Designing a nanobody against an SCP2 domain-containing protein

The target is an SCP2 domain-containing protein from Alphaproteobacteria: MGDAHAHAGAAAFEGRMDISGSGFWDLLVAAAADDADLCGKAAHARACAFAVRIDDAQHLLEFHRGVLARLEGKDLTGIRFSISGPRSEWEKVITGAIPYARAINVFHGRLRVEGDALSVLWMTPALWQLWRVSARLVGGIGHG

The starting binder is a nanobody, numbered sequentially along its chain: EVQLVESGGGLVQAGGSLRLSCVASGIGPLSRPVAWYRQPPGNERDWVATILKSLIAYADSVKGRFTVSRDNAKNTLYLQMNSLEPEDTATYYCWDRYRMIWGQGTLVTVSS

Modelled complex:
């Protein structure tokens, strides 16, 4: 079998994004702003900033008044938690190949969540929707 | 039946410019998001840029050199490529995410 391009089934999306790159996170932030369900789940009275770490790359993000944004600069004093792990595990979450909950499971997952536990718990519905948004962008076969 | 057709590819010297077009033919407009990808010889299709409802996002390797624009009346997505380098040599595809279709591709060759 030499023709992966000959099959256009449900897993047929053959594009690649560099999810460690700043451009991908710009894309995801913009797509999140266009997703009303995410905006509703993230509508909080206070801002919640967090870090996404993919191998050696770091992306600082903040939900504020239902809007996801990139944090500019390098001020880490407001970061409430981080989600860290290898690119291979992040690719599975971002494409929708595995649920986020599986990826952060301490027995089976390869993503580690560190920081303020209450912030993590409170942000969980928004984070789950964020990864659904990413899956729709990159062509994963998500459930929504 | 909707098809995507890319055009505008060709041979260009390093430092040069090209403008690619992606036209949707058939029923219905180009959906959102719509993206440009490129496939260098012997490699996977790499993301270049995506136009969303409110913003356009670019891969790090092309920021500042490539610009996406859209003409809704002509149902056409454009990719303006400036300051081309040999590493930009690839077949360029547009991708309609909603319809899950690729265009046929247009070859860009950048010579040193």
């Amino acid at each position: 079998m030499g023709d992966a391009h000959a099959h256009a089934g449900a897993a047929a999306f053959e594009g690649r994004m560099d999810i460690s790159g700043s451009g991908f996170w710009d894309l995801l932030v913009a797509a999140a702003a266009d997703d009303a369900d995410l905006c509703g789940k993230a509508a909080h009275a206070r801002a919640c900033a967090f870090a996404v770490r993919i191998d050696d790359a770091q992306h600082l993000l903040e939900f504020h008044r239902g809007v996801l944004a990139r944090l500019e600069g390098k001020d880490l004093t407001g970061i409430r938690f981080s989600i860290s792990g290898p690119r291979s595990e992040w690719e599975k979450v971002i494409t929708g190949a595995i649920p986020y909950a599986r990826a952060i499971n301490v027995f089976h997952g390869r993503l580690r969540v560190e920081g303020d536990a209450l912030s993590v718990l409170w942000m969980t519905p928004a984070l789950w929707q964020l990864w659904r948004v990413s899956a729709r962008l990159v062509g994963g076969i998500g459930h929504g | 039946e909707v098809q995507l057709v890319e055009s505008g590819g060709g041979l260009v010297q390093a430092g040069g410019s090209l403008r690619l077009s992606c036209v949707a033919s058939g029923i219905g407009p180009l959906s959102r998001p719509v993206a440009w990808y490129r496939q260098p010889p012997g490699n996977e299709r790499d993301w270049v840029a995506t136009i969303l409802k409110s913003l356009i996002a670019y891969a790090d390797s092309v920021k500042g050199r490539f610009t996406v624009s859209r003409d809704n009346a002509k149902n056409t997505l454009y990719l303006q490529m400036n300051s081309l380098e040999p590493e930009d040599t690839a077949t360029y595809y547009c991708w309609d995410r909603y319809r899950m279709i690729w265009g046929q591709g247009t070859l860009v060759t950048v010579s040193s």

All structures and effects on binding described here are computed predictions rather than measurements.

The first design changes the binder's CDR2 loop: L to Q at position 52, K to H at 53 and L to D at 55. This variant is predicted to bind far less tightly than the starting sequence, which remains the baseline. The original leucines cover target L27, A30 and A31, and the lysine lies against target D34. No reliable pose emerges for the variant, but polar replacements plausibly suit that nonpolar helix surface poorly.

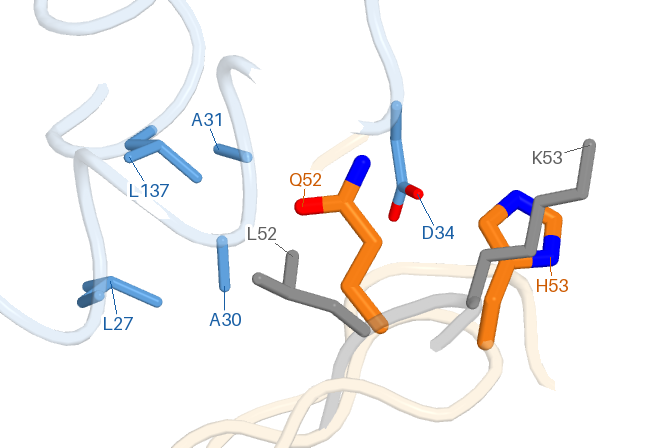
L to Q at 52 and K to H at 53 are overlaid on the earlier pose near target L27, A30, A31 and D34, with old side chains gray, new ones orange and target residues blue. Only one of the repeated predictions is pictured each time, with dashes for its possible hydrogen bonds; the description keeps to bonds found in a majority of the models.

The sequence containing K to N at position 53, S to H at 54 and W to I at 95 is predicted to bind about as tightly as the baseline, which is kept. In a shifted pose, binder N53 hydrogen-bonds to target D34 as position 54 lets go, and binder I95 still meets target F13. The binder gains packing on target F13 and loses some on F24 and L27, perhaps an even trade.

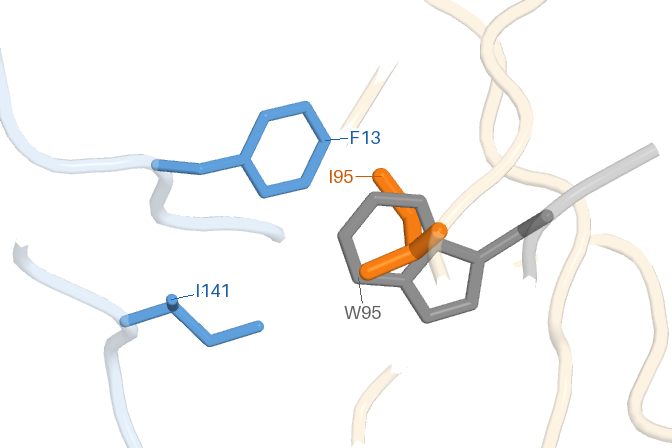
W to I at 95 is shown with target F13 and I141.

When introduced together, T to V at position 50, Y to L at 58 and R to N at 97 greatly impair predicted binding and are dropped. In the baseline, binder T50 rests on target L27, and binder R97 lies against target R136 and hydrogen-bonds to its backbone. Asparagine may be too short to do that, although the variant cannot be placed reliably enough to tell.

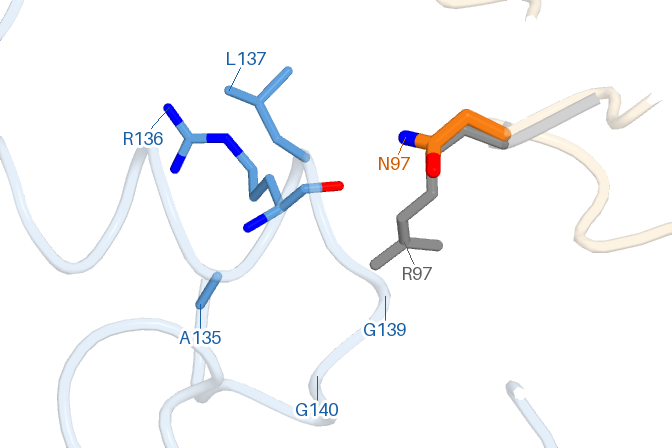
R to N at 97 is overlaid on the earlier pose near target R136 and L137.

The variant with K to R at position 53, S to G at 54 and Y to L at 58 is expected to bind about as tightly as the baseline, so it is not adopted. Binder R53 forms a salt bridge with target D34, possibly offsetting the serine's lost hydrogen bond. Position 58 only grazes target G23 with either side chain.

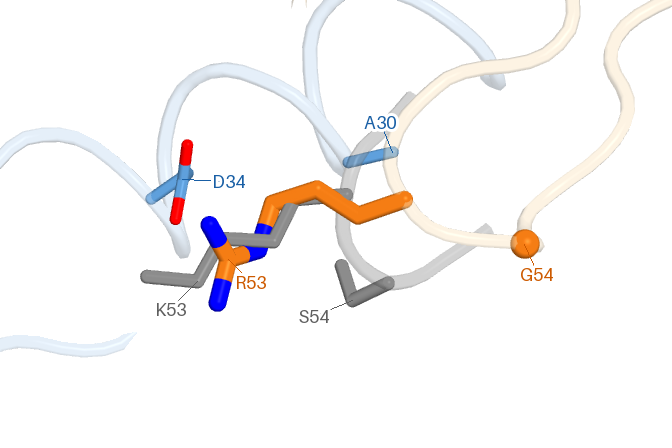
K to R at 53 and S to G at 54 are shown with target A30 and D34.

The sequence containing L to Y at position 52, L to A at 55, I to T at 56 and R to Y at 97 is predicted to bind far more loosely and is set aside. It has no dependable pose. Enlarging one leucine and shrinking the other may spoil the fit around target A30, but the effects of the four changes cannot be separated here.

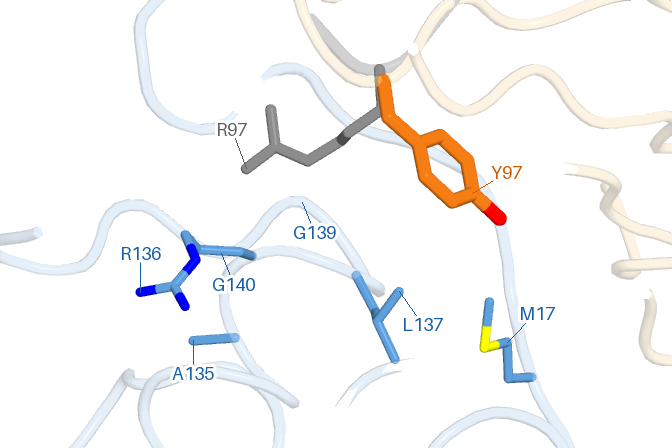
R to Y at 97 is overlaid on the earlier pose near target R136, L137 and G140.

Introduced alone, R to Y at position 97 improves predicted binding, and this design becomes the baseline. The arginine's contacts with target R136 give way to tyrosine packing against target L137, a nonpolar partner suited to an aromatic ring. Binder W102 also gains a hydrogen bond to the backbone of target A12. The previous design's loss therefore probably involves its CDR2 changes.

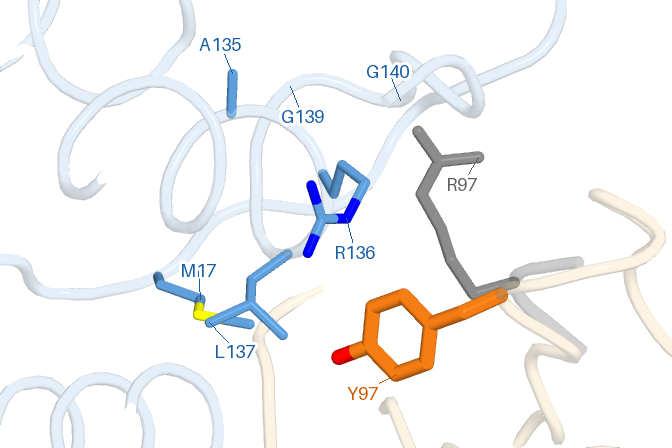
R to Y at 97 is shown with target M17, R136 and L137.

The variant with L to V at position 55, A to M at 57 and Y to T at 58 is predicted to bind far less tightly than the new baseline and is discarded. Binder A57 normally sits against target D26 and L27, where methionine may be too bulky, and valine may fall short of target A30. Without a trustworthy pose, both explanations are tentative.

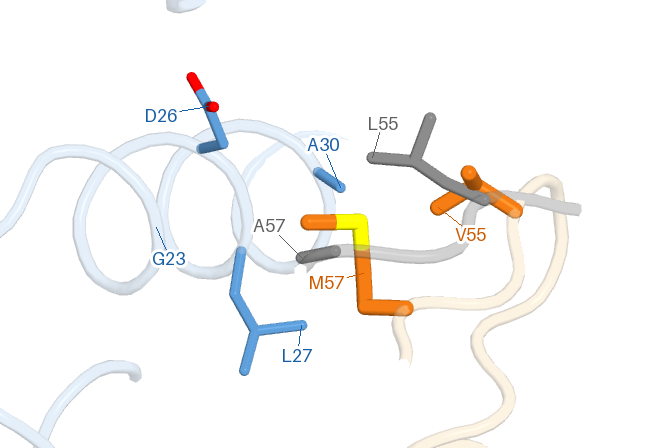
A to M at 57 and L to V at 55 are shown with target D26, L27 and A30.

The sequence containing V to M at position 34, Y to D at 98 and M to D at 100 is modelled as binding far more loosely, so the baseline stands. These positions have little direct contact before or after. The pose shifts, however: binder W95 leaves target F13, and binder W102 loses its bond to target A12. The damage may be indirect, despite new packing of binder Y97 against target R136.

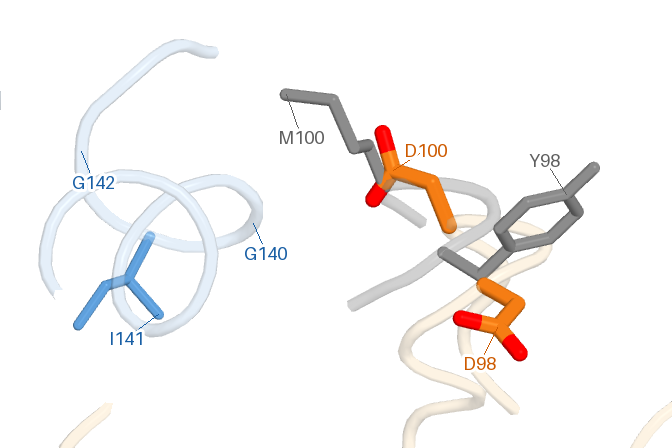
M to D at 100 and Y to D at 98 are shown with target G140, I141 and G142.

Made together, R to K at position 32, V to M at 34, K to R at 53 and M to L at 100 sharply weaken predicted binding and are not kept. Binder R53 gains a salt bridge with target D34, position 100 brushes target A10 instead of I141, and positions 32 and 34 still make no lasting contact. These contacts do not explain the loss.

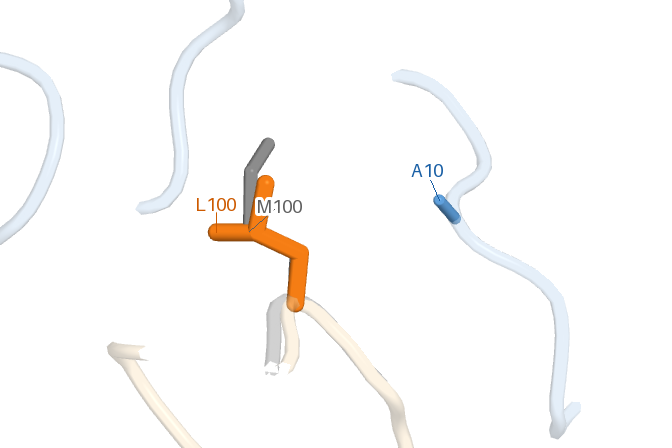
M to L at 100 is shown near target A10, with the old binder overlaid on the new pose.

The variant with T to R at position 50, L to I at 52, K to G at 53 and L to G at 55 is predicted to bind far less tightly and is rejected. Its placement is uncertain. The glycines remove side chains that rest on target D34 and A30, while arginine brings bulk and charge to a site facing target L27. Either could disrupt the fit against the helix.

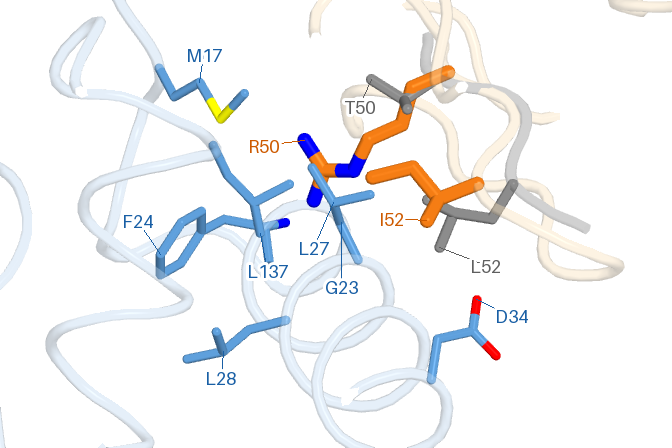
L to I at 52 and T to R at 50 are overlaid on the earlier pose near target F24, L27 and D34.

The sequence containing S to G at position 31, P to F at 33, S to G at 54 and L to K at 55 is predicted to bind far more tightly, and all four changes enter the baseline. Where proline makes no lasting contact, binder F33 reaches target L137 and I141. Binder K55 preserves the packing on target A30, presumably through its hydrocarbon stem, while positions 31 and 54 are out of contact both before and after. Binder Y97 moves from target L137 to G140 and I141, and binder K53 gains a salt bridge with target D34. Burying the new ring is an appealing explanation, but no design isolates it.

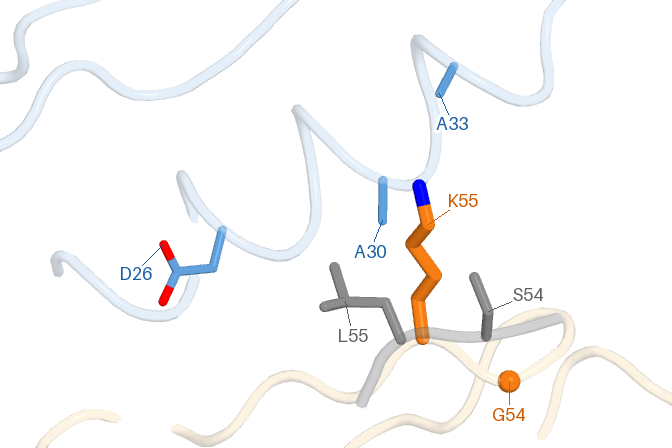
L to K at 55 and S to G at 54 are shown with target D26, A30 and A33.

When introduced into this baseline, R to K at position 32, A to L at 57, R to D at 99 and M to K at 100 greatly impair predicted binding and are dropped. No convincing pose is found. Leucine may crowd target D26 and L27, echoing the earlier methionine at 57, and the packing of binder M100 against target A6 and G142 may also be disturbed.

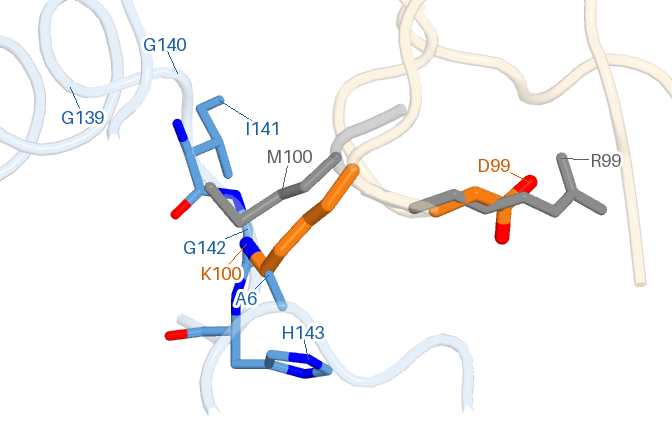
M to K at 100 and R to D at 99 are overlaid on the earlier pose near target A6, I141 and G142.

The variant with Y to H at position 97 is expected to bind about as tightly as the baseline, and tyrosine stays. Tyrosine lies against target G140 and I141 and shares a backbone hydrogen bond with G142, whereas histidine only skims target R136 and L137. Binder F33, Y98 and M100 also lose packing on target I141 or G142, which suggests that these particular contacts near the target's C terminus are dispensable.

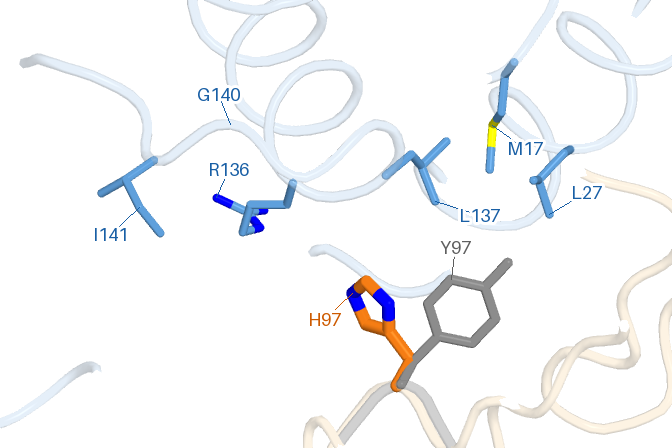
Y to H at 97 is shown with target R136, L137, G140 and I141.

The sequence containing P to I at position 29, L to Y at 52, K to A at 55 and M to K at 100 is predicted to bind far more loosely and is set aside. Binder Y52 hydrogen-bonds to target D34 but leaves A30, which binder A55 scarcely reaches. Position 100 gives up target A6 and G142, and position 29 stays out of contact. Uncovering target A30 may cost more than new hydrogen bonds repay.

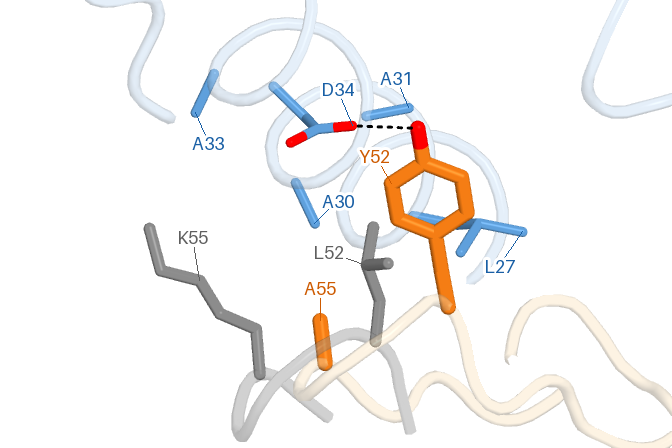
L to Y at 52 and K to A at 55 are shown with target A30, A31 and D34.

Introduced together, V to A at position 34, Y to E at 98 and M to G at 100 improve predicted binding and are carried forward. None of the new residues holds a steady contact, so the old packing of position 98 on target I141, and of 100 on target A6 and G142, disappears. Meanwhile binder F33 trades target I141 for G142, and binder W95 hydrogen-bonds to the backbone of target G140. Smaller side chains may let the target's tail settle differently.

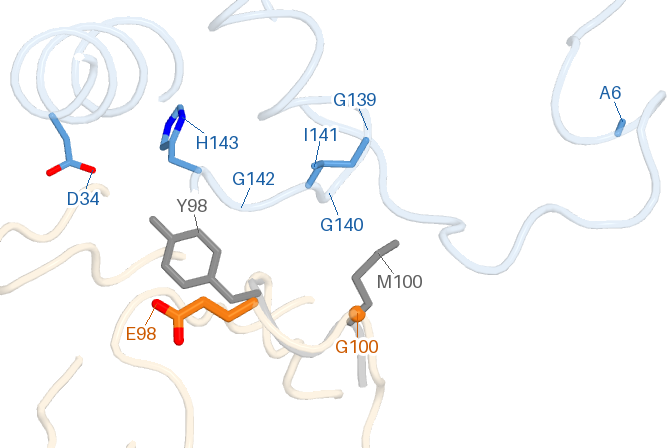
M to G at 100 and Y to E at 98 are shown with target A6, G140, I141 and G142.

The variant with F to A at position 33, A to L at 57, Y to I at 58 and Y to R at 97 is predicted to bind far less tightly, leaving the baseline in place. It yields no reliable pose. It removes the rings that cover target L137 and G140 through G142, and again adds bulk facing target D26 and L27, so both regions may suffer.

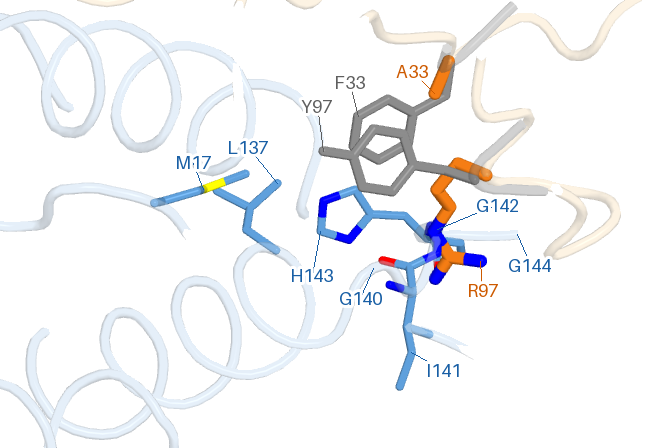
Y to R at 97 and F to A at 33 are overlaid on the earlier pose near target L137, G140, I141 and G142.

The sequence containing F to M at position 33, K to V at 55 and A to L at 57 is modelled as binding far more loosely and is discarded. It adopts a different pose. Binder M33 keeps target L137 but not G142, binder V55 moves from target A30 to D26 and L27, and binder L57 meets target M17, G23, F24 and L27. The leucine may fit only by displacing the binder, so its added contacts need not be a gain.

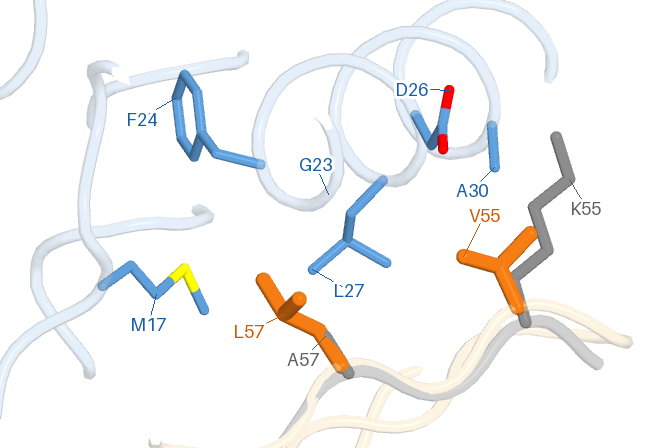
A to L at 57 and K to V at 55 are shown near target G23, F24, D26 and L27, with the old binder overlaid on the new pose.

Made together, F to Y at position 33, L to I at 52, K to E at 55 and Y to E at 58 greatly impair predicted binding and are not kept. Binder Y33 leaves target L137 and G142 to hydrogen-bond with D34, and binder W95 and Y97 lose contacts with target G140. Binder I52 still covers target A30 and A31, but binder E55 hardly reaches A30, and position 58 remains peripheral. The glutamates may also be unwelcome near the acidic target D26 and D34.

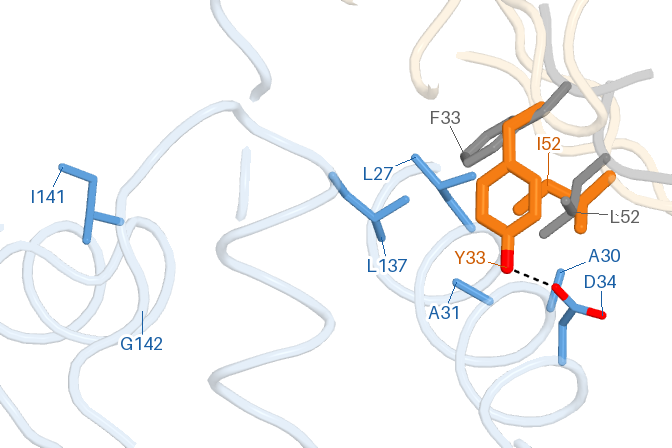
L to I at 52 and F to Y at 33 are shown with target A30, A31, D34 and L137.

The best design overall carries G31, F33, A34, G54, K55, Y97, E98 and G100, and is predicted to bind far more tightly than the start, with a confidently modelled interface: EVQLVESGGGLVQAGGSLRLSCVASGIGPLGRFAAWYRQPPGNERDWVATILKGKIAYADSVKGRFTVSRDNAKNTLYLQMNSLEPEDTATYYCWDYERGIWGQGTLVTVSS

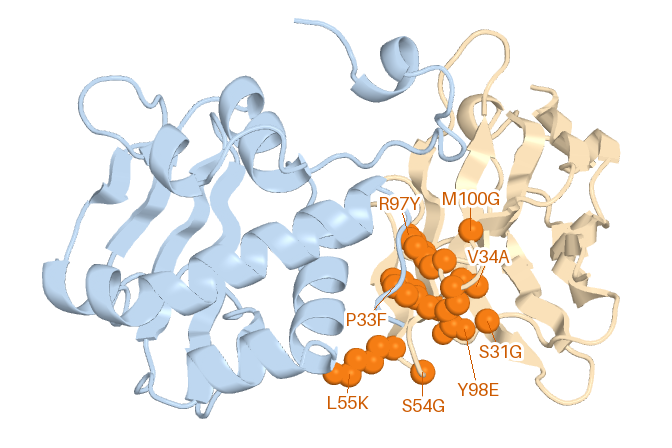
The final complex shows the target in pale blue and the binder in pale orange, with side chains that differ from the start as orange spheres.

The predictions favor a binder whose framework grips the target's early loop and the helix after it. Binder Y37, W95 and W102 surround target F13, and binder W47 covers target M17, G23, F24 and L27. Salt bridges join binder E44, R45 and K63 to target R16, E14 and D26, respectively, and binder D60 bonds to the target backbone at S22 and G23. Apart from W95, these binder residues are never varied, so their importance is inferred from structure alone.

Along the target helix from D26 to D34, the favored binder has a compact T50, a nonpolar L52, a small A57, a long leucine or lysine at 55 to cover target A30, and a basic or hydrogen-bonding residue at 53 to meet target D34. Near target L137 and the tail beyond it, the predictions favor phenylalanine at binder position 33 and a ring at 97, either tyrosine or histidine. Only tyrosine at 97 is shown to help as a single change, and positions 54 and 100 can do without a side chain.

The patterns to avoid are bulk at binder position 57, short or acidic residues at 55, replacements for T50 or L52, and methionine at 34. Each appears only alongside other changes, so none is individually proven harmful, but every design containing one is predicted to bind far more weakly.